Side-chain swaps in a nanobody against a Pseudomonas DUF4398 protein

The target was a DUF4398 domain-containing protein from Pseudomonas: MKTSPAVTHPKSLLAALALGGTLLLTGCAGNPPTEQFAVTNTVVKSAVAAGGPEYAPVPMKAAQDKLAAAESLLRDDQYEQARMMAEQAEWDARVAERTALATKAQKTLQDSQQGVQQIREEGARTPIIVQ

The starting binder was this nanobody, numbered sequentially along its chain: QVQLQESGGGLVQAGGSLRLSCAASGSISSLFLMDWDRQAPGKQRELVATIFSGGVTIYADSVKGRFTISRDNAKNTVYLQMNSLKPEDTAVYYCNAINDPSSDDRGVYWGQGTQVTVSS

Modelled complex:
């Protein structure tokens, strides 16, 4: 159910409101979206800890930028917009985390394979190279 | 580079209070957010409270109304005031922070954790 990442996508209220959701949002100042922000903060931190800035910089930056935008929306009492932006940030962070973990595992395997290859080459008689 | 160190944990009876401190070795005014997380034995780490650089605060539902996160920029310290403590608040509490997204250094800074134990 993840919407496209573009900020210009219609707020879900238009899509969700075939049944009158715009009126609901107009009448509901609501509660701050505390649960979504808690999830998003946790996932963003996990993605950074997994190495997202180094190994998945594009989705990592997108996640952090969207969380910053969500905080700004929350400060302006734009609760539903803040929730939606925080949800988008969560998904980008999950992508960053998975990408970073996979990349680190592959690099570790490659480093181990290079170490084995170097040991094999050192164990074999190497011809003297004449200049 | 920012280093974080928690203090203030300990043993307290239910209904009591503790104040956790997270001292930063660097300016916290450039940080995007600072969190208190906790992890109880056998459970996943969960967010307890957040303070953003803009001053917005967010709390987990389980602690709302009992815990207060605050920041003292002059002391480079973030606090978690924990009131009306319950046995289910027993956990290791971690301070952590993320730099502003425009920063070149976008790592997470973690504290070591401080144990809070609430007895019945």
């Amino acid at each position: 159910m993840k919407t496209s990442p573009a900020v210009t996508h219609p707020k879900s209220l238009l899509a969700a409101l075939a049944l009158g959701g715009t009126l609901l949002l107009t009448g509901c100042a609501g509660n701050p979206p505390t649960e979504q922000f808690a999830v998003t903060n946790t996932v963003v931190k996990s993605a950074v800890a997994a190495g997202g800035p180094e190994y998945a910089p594009v989705p990592m930056k997108a996640a952090q930028d969207k969380l910053a935008a969500a905080e700004s929306l929350l400060r302006d009492d734009q609760y539903e917009q803040a929730r939606m932006m925080a949800e988008q940030a969560e998904w980008d962070a999950r992508v960053a985390e998975r990408t970073a973990l996979a990349t680190k595992a592959q690099k570790t395997l490659q480093d181990s394979q290079q170490g084995v290859q170097q040991i094999r080459e050192e164990g074999a008689r190497t011809p003297i190279i004449v200049q | 580079q920012v280093q974080l160190q928690e203090s203030g944990g300990g043993l307290v009876q239910a209904g009591g209070s503790l104040r956790l401190s997270c001292a930063a070795s660097g300016s916290i005014s450039s940080l995007f957010l600072m969190d208190w997380d906790r992890q109880a034995p056998g459970k996943q780490r969960e967010l307890v409270a957040t303070i953003f650089s803009g001053g917005v605060t967010i709390y987990a539902d389980s602690v709302k109304g009992r815990f207060t996160i605050s920041r003292d920029n002059a002391k480079n310290t973030v606090y978690l005031q924990m009131n009306s403590l319950k046995p289910e608040d027993t956990a290791v509490y971690y301070c952590n922070a993320i730099n502003d997204p425009s920063s070149d250094d976008r790592g997470v800074y973690w504290g070591q954790g401080t144990q809070v134990t609430v007895s019945s």

All structures and binding effects described here were computed, not measured.

The first step was I58→F in the binder's CDR2, where isoleucine lay against the target's T34, F37 and L74. Predicted binding was about the same, and the starting design remained the running best. The variant could not be placed reliably on the target, so how the larger ring fitted was unclear.

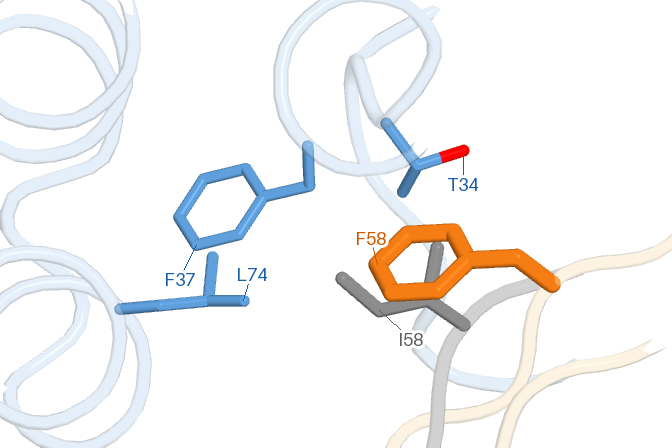
I58→F beside target T34, F37 and L74, with the old side chain in gray, the new one in orange and target residues in blue. Throughout, dashed lines are the polar contacts of just the one model drawn; the description keeps to bonds found in a majority of the models.

Next came M34→V, at a CDR1 position with no lasting contact with the target. This design was predicted to bind more tightly and became the running best. Valine made no steady contact either, and the binder's W110 stopped touching target K45, so the contacts did not explain the gain. This position usually points into a nanobody's core, and the swap may have adjusted how the loop was supported.

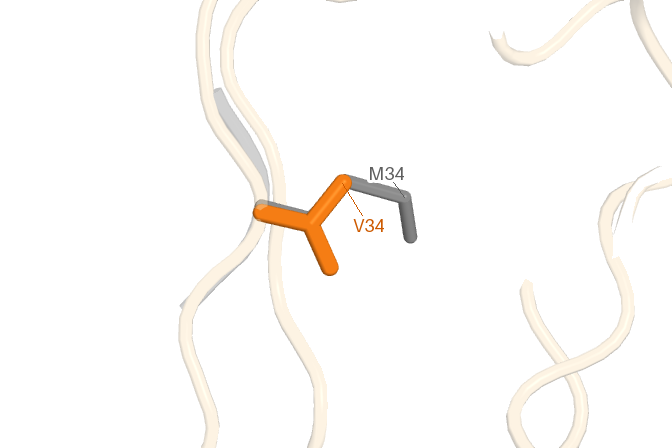
M34→V, with no target residue near enough to be drawn.

With V34 in place, V56→R replaced a CDR2 valine that nestled against the target's E71, L74 and R75. The variant was predicted to bind far more weakly and was dropped. No dependable model of the complex emerged. Arginine could in principle pair with target E71, but it may have been too long for this spot or been repelled by target R75.

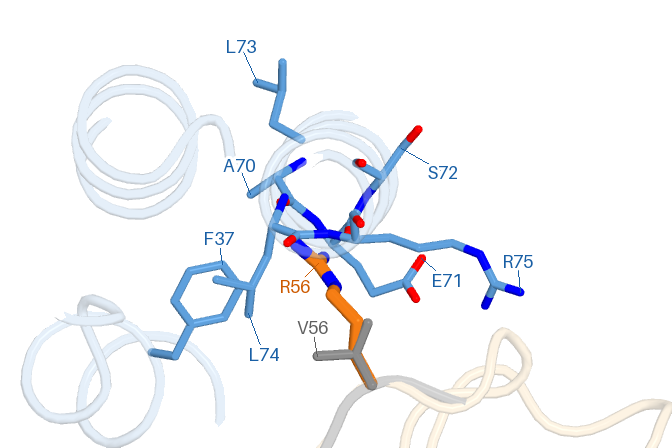
V56→R laid onto the earlier design's pose, near target residues including E71, L74 and R75.

The following step paired Y59→H in CDR2 with G107→P in CDR3. The tyrosine only grazed target T34, as the glycine did target V48. Predicted binding hardly changed, and neither swap was kept. Histidine still just brushed T34, while proline settled against target V48 and P53. Elsewhere, binder F32 and W110 gained contact with target E71 and K45, respectively, and binder F52 and V56 lost contact with target L67 and E71. The gains and losses may have cancelled out.

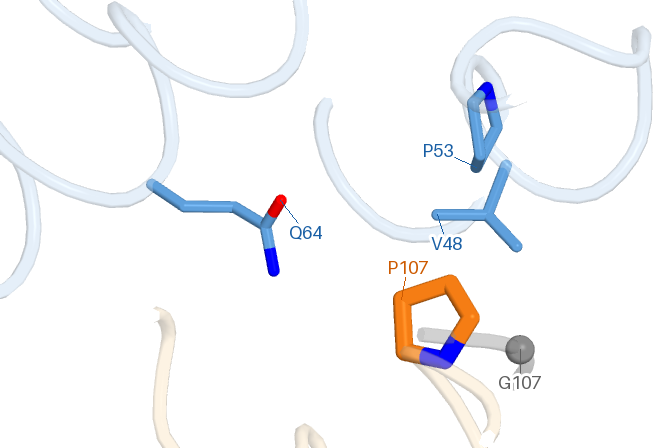
G107→P with target V48, P53 and Q64.

F52→T and P101→R were then made together. The binder's F52, in CDR2, rested on target F37, L67 and E71, and its P101, in CDR3, met target Q64. The pair was predicted to bind much more weakly and was discarded. Its position on the target was uncertain. Losing a broad aromatic surface was a plausible cause, as was trading a rigid proline for a flexible, charged residue, but this step could not separate them.

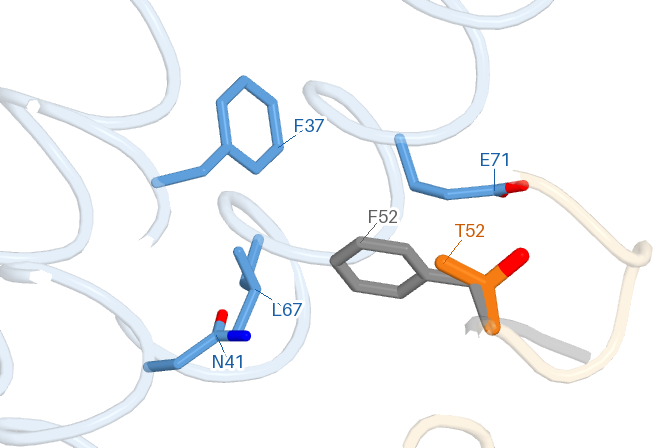
F52→T laid onto the earlier design's pose, with target F37, N41, L67 and E71.

Another double swap combined L33→F in CDR1 with R106→G in CDR3. The leucine lightly touched target N41 and L67, and the arginine leaned on target P53. Far weaker binding was predicted, so the running best stood. There was no trustworthy structure from which to read new contacts. The ring may have crowded its neighbours, or glycine may have loosened CDR3.

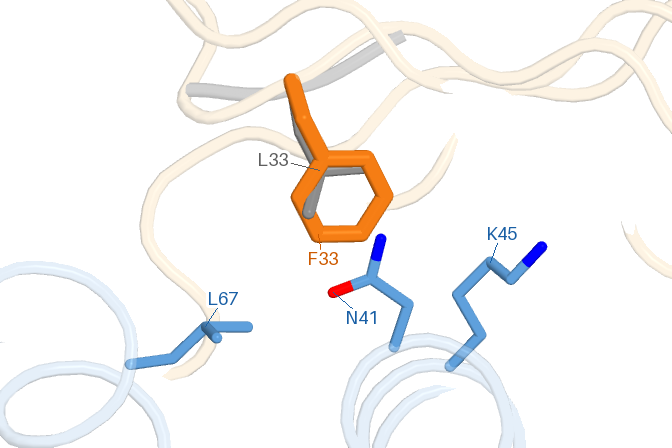
L33→F laid onto the earlier design's pose, with target N41, K45 and L67.

I58→T and I98→M changed two binder isoleucines, the first lying against target T34, F37 and L74, the second reaching from CDR3 to target K45. This variant was predicted to bind far more weakly and was set aside. Its bound arrangement was unresolved. A small polar threonine would be expected to suit the target's oily F37 and L74 poorly, though the methionine may also have contributed.

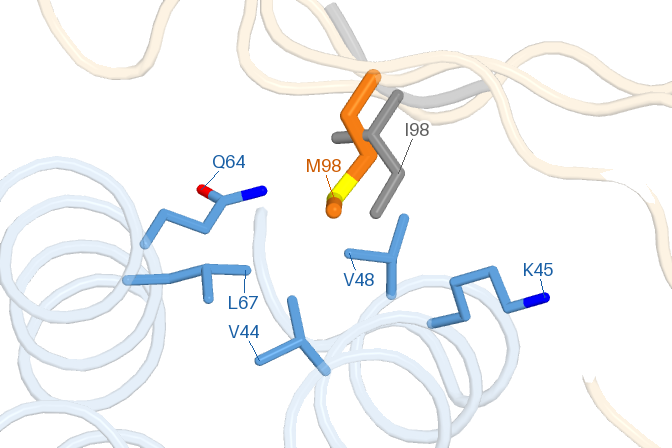
I98→M among target V44, K45, V48, Q64 and L67.

The next step joined F32→L in CDR1 to R106→S. The phenylalanine covered target L67 and A68, while the arginine touched target P53. The design was predicted to bind about as tightly as the running best and was not carried forward. Each new residue kept its predecessor's partners, and binder P101 and W110 picked up target D65 and K45, respectively. Unless the swaps offset each other, neither the ring at 32 nor the charge at 106 seemed essential.

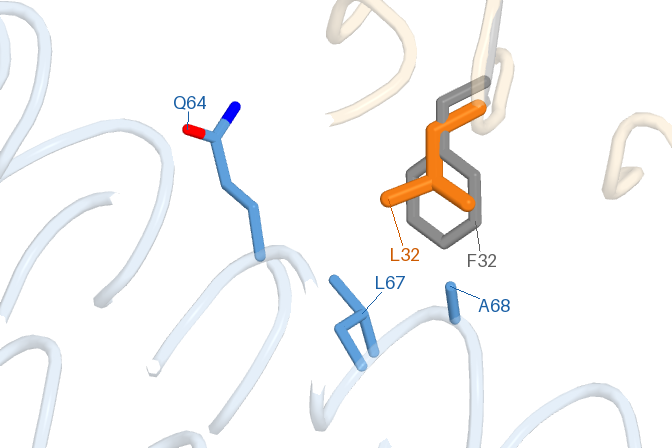
F32→L with target Q64, L67 and A68.

F52→L, made alone, altered the CDR2 residue that sat on target F37, L67 and E71. The result was predicted to bind much more weakly, and phenylalanine stayed. The complex could not be modelled with confidence, but this time the loss belonged to a single swap. Since leucine is also hydrophobic, the site probably depended on the size or flat face of the ring.

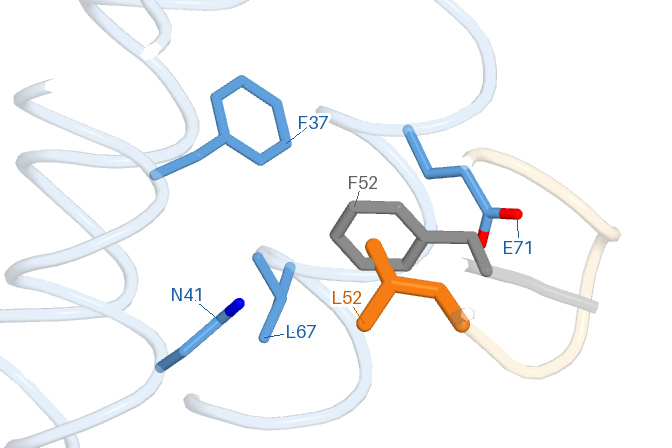
F52→L with target F37, N41, L67 and E71.

I58→L was then combined with R106→P. Beforehand, the isoleucine contacted target T34, F37 and L74, and the arginine contacted target P53. This design was predicted to bind far more tightly, and both swaps joined V34 in the running best. Leucine held on to target F37 and L74 but left T34, proline still met P53, and binder W110 returned to target K45. Leucine's different branching may have fitted the hydrophobic patch better, and proline may have stiffened CDR3 in a useful shape. Neither swap was tested alone, so the credit belonged to the pair.

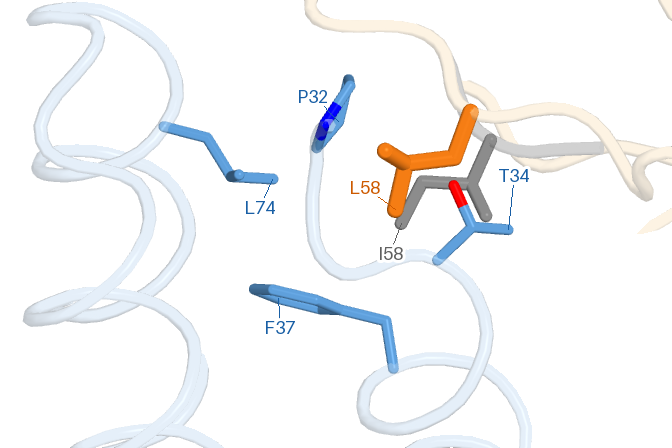
I58→L with target P32, T34, F37 and L74.

L58→T replaced the new leucine, which spanned target F37 and L74. Predicted binding became far weaker, so leucine was retained. Threonine reached F37 but not L74. The effect also spread, as binder I98 lost target V44 and K45, and binder W110 lost K45. This suggested that position 58 needed enough nonpolar bulk to cover the patch and help seat the rest of the binder.

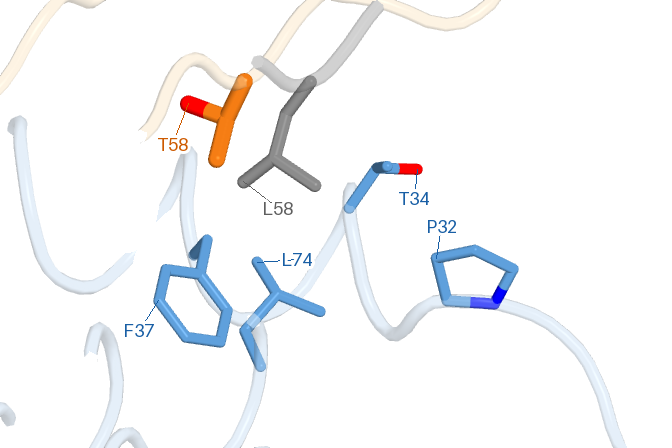
L58→T with target P32, T34, F37 and L74.

In CDR3, I98→L changed a residue that now pressed against target V44 and K45. The variant was predicted to bind more tightly and took over as the running best. Leucine kept K45 and touched target V48 in place of V44. The gain came even though target K45 lost its salt bridge with binder D37 and its contact with binder W110. Leucine branches farther from the backbone than isoleucine, which may have let it lie more comfortably along this helix.

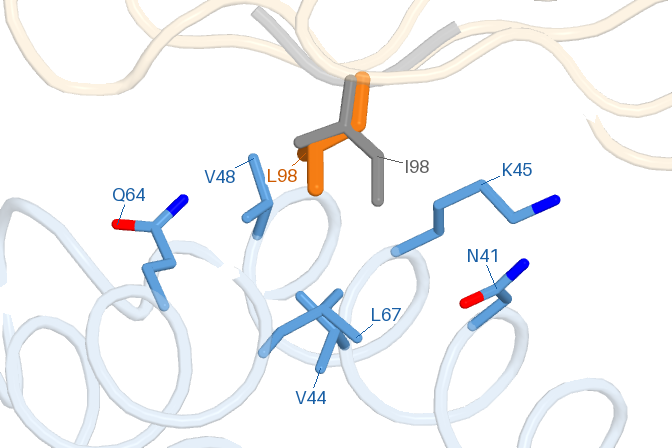
I98→L among target residues including V44, K45 and V48.

On that background, F32→I replaced the CDR1 ring lying over target L67 and A68. It was predicted to bind more weakly and was not kept. Isoleucine touched target Q64 instead, and binder N96 no longer packed against target K45. Leucine had preserved the original contacts in an earlier double swap, so the likelier problem was isoleucine's shape, with its branch next to the backbone, rather than the missing ring.

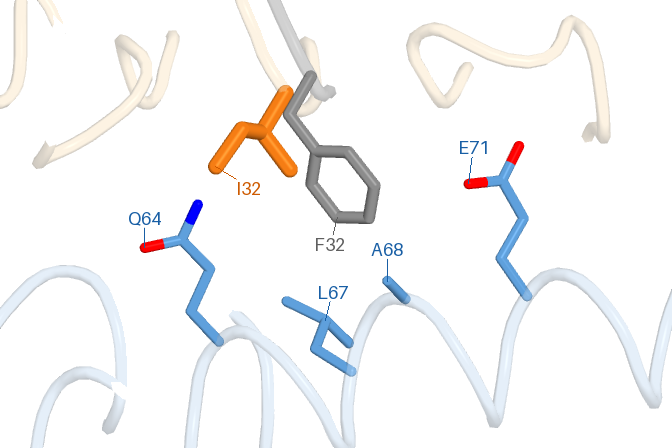
F32→I with target Q64, L67, A68 and E71.

G107→Q added a side chain where the binder's glycine skimmed target V48. Predicted binding was essentially unchanged, and glycine stayed. Glutamine likewise only skimmed V48. Binder F32 gained target E71 and binder P106 gained target Q64, but binder V56 drew away from E71, and backbone hydrogen bonds from binder G54 and Y59 to target E71 and T34 disappeared. As with proline here, the contacts seemed to shuffle without net benefit.

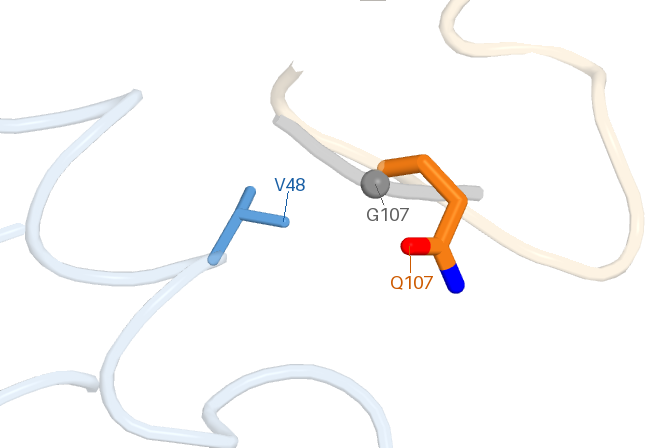
G107→Q beside target V48.

L33→S shortened a CDR1 leucine that had only glancing contact with target N41 and L67. The design was predicted to bind far more weakly and was dropped. Serine still grazed N41, but the backbone hydrogen bonds from binder G54 and Y59 were lost, along with the packing of binder N96 on target K45. Those hydrogen bonds had vanished harmlessly in the previous step, so they were unlikely to be the whole explanation. The leucine may have served mainly to support the binding loops.

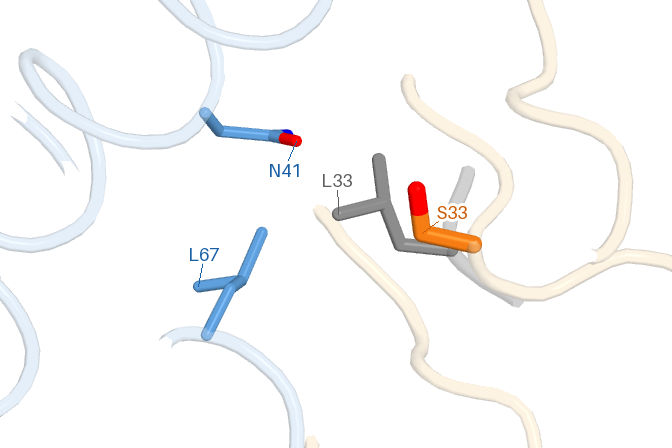
L33→S with target N41 and L67.

G55→S altered a CDR2 glycine at the very edge of contact with target E71. The variant was predicted to bind about equally well, leaving the running best unchanged. Serine found no consistent partner on the target, which probably explained why it added nothing.

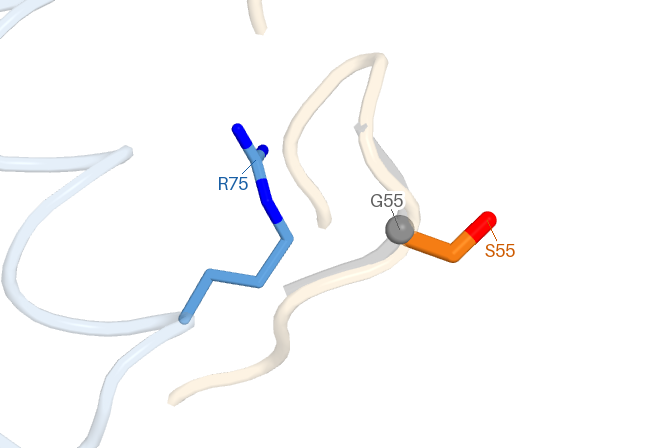
G55→S near target R75.

The best design overall carried M34→V, I58→L, I98→L and R106→P, and was predicted to bind far more tightly than the start, with a confidently modelled interface. Its sequence was: QVQLQESGGGLVQAGGSLRLSCAASGSISSLFLVDWDRQAPGKQRELVATIFSGGVTLYADSVKGRFTISRDNAKNTVYLQMNSLKPEDTAVYYCNALNDPSSDDPGVYWGQGTQVTVSS

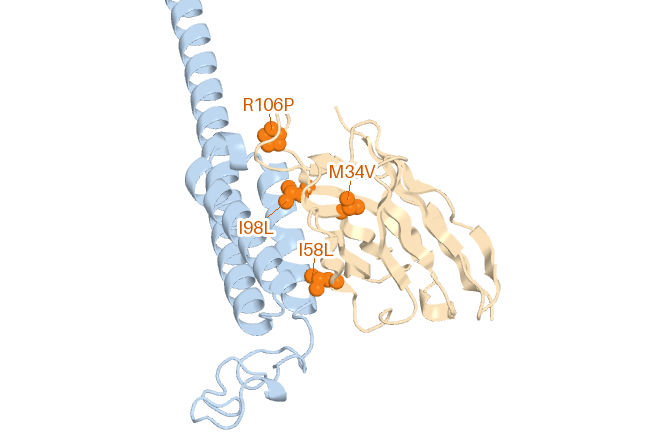
The whole final complex, with the target in pale blue, the binder in pale orange and the side chains that differ from the start as orange spheres.

The predictions favored a binder that laid well-shaped hydrophobic side chains along the target's helices. In CDR2, that meant an aromatic F52 on target F37 and E71, a compact V56 against target E71, L74 and R75, and L58 across target F37 and L74. In CDR1, F32 covered target L67 and A68, with leucine a possible substitute. In CDR3, L98 and V108 lay on target K45 and V48. Polar contacts, whose side chains were never swapped, completed the modelled interface: binder D35 formed a salt bridge and N96 a hydrogen bond with target K45, while binder D35 and T50 hydrogen-bonded to target N41.

The predictions also favored binder residues that probably shaped the loops, namely L33, V34 and, in company with L58, P106. They argued against removing the ring at 52, or placing arginine at 56, threonine at 58, isoleucine at 32 or serine at 33. The swaps tried at 55, 59 and 107 offered no clear benefit. Tighter predicted binding came from fine changes in nonpolar shape and perhaps loop rigidity, and even leucine and isoleucine were not interchangeable.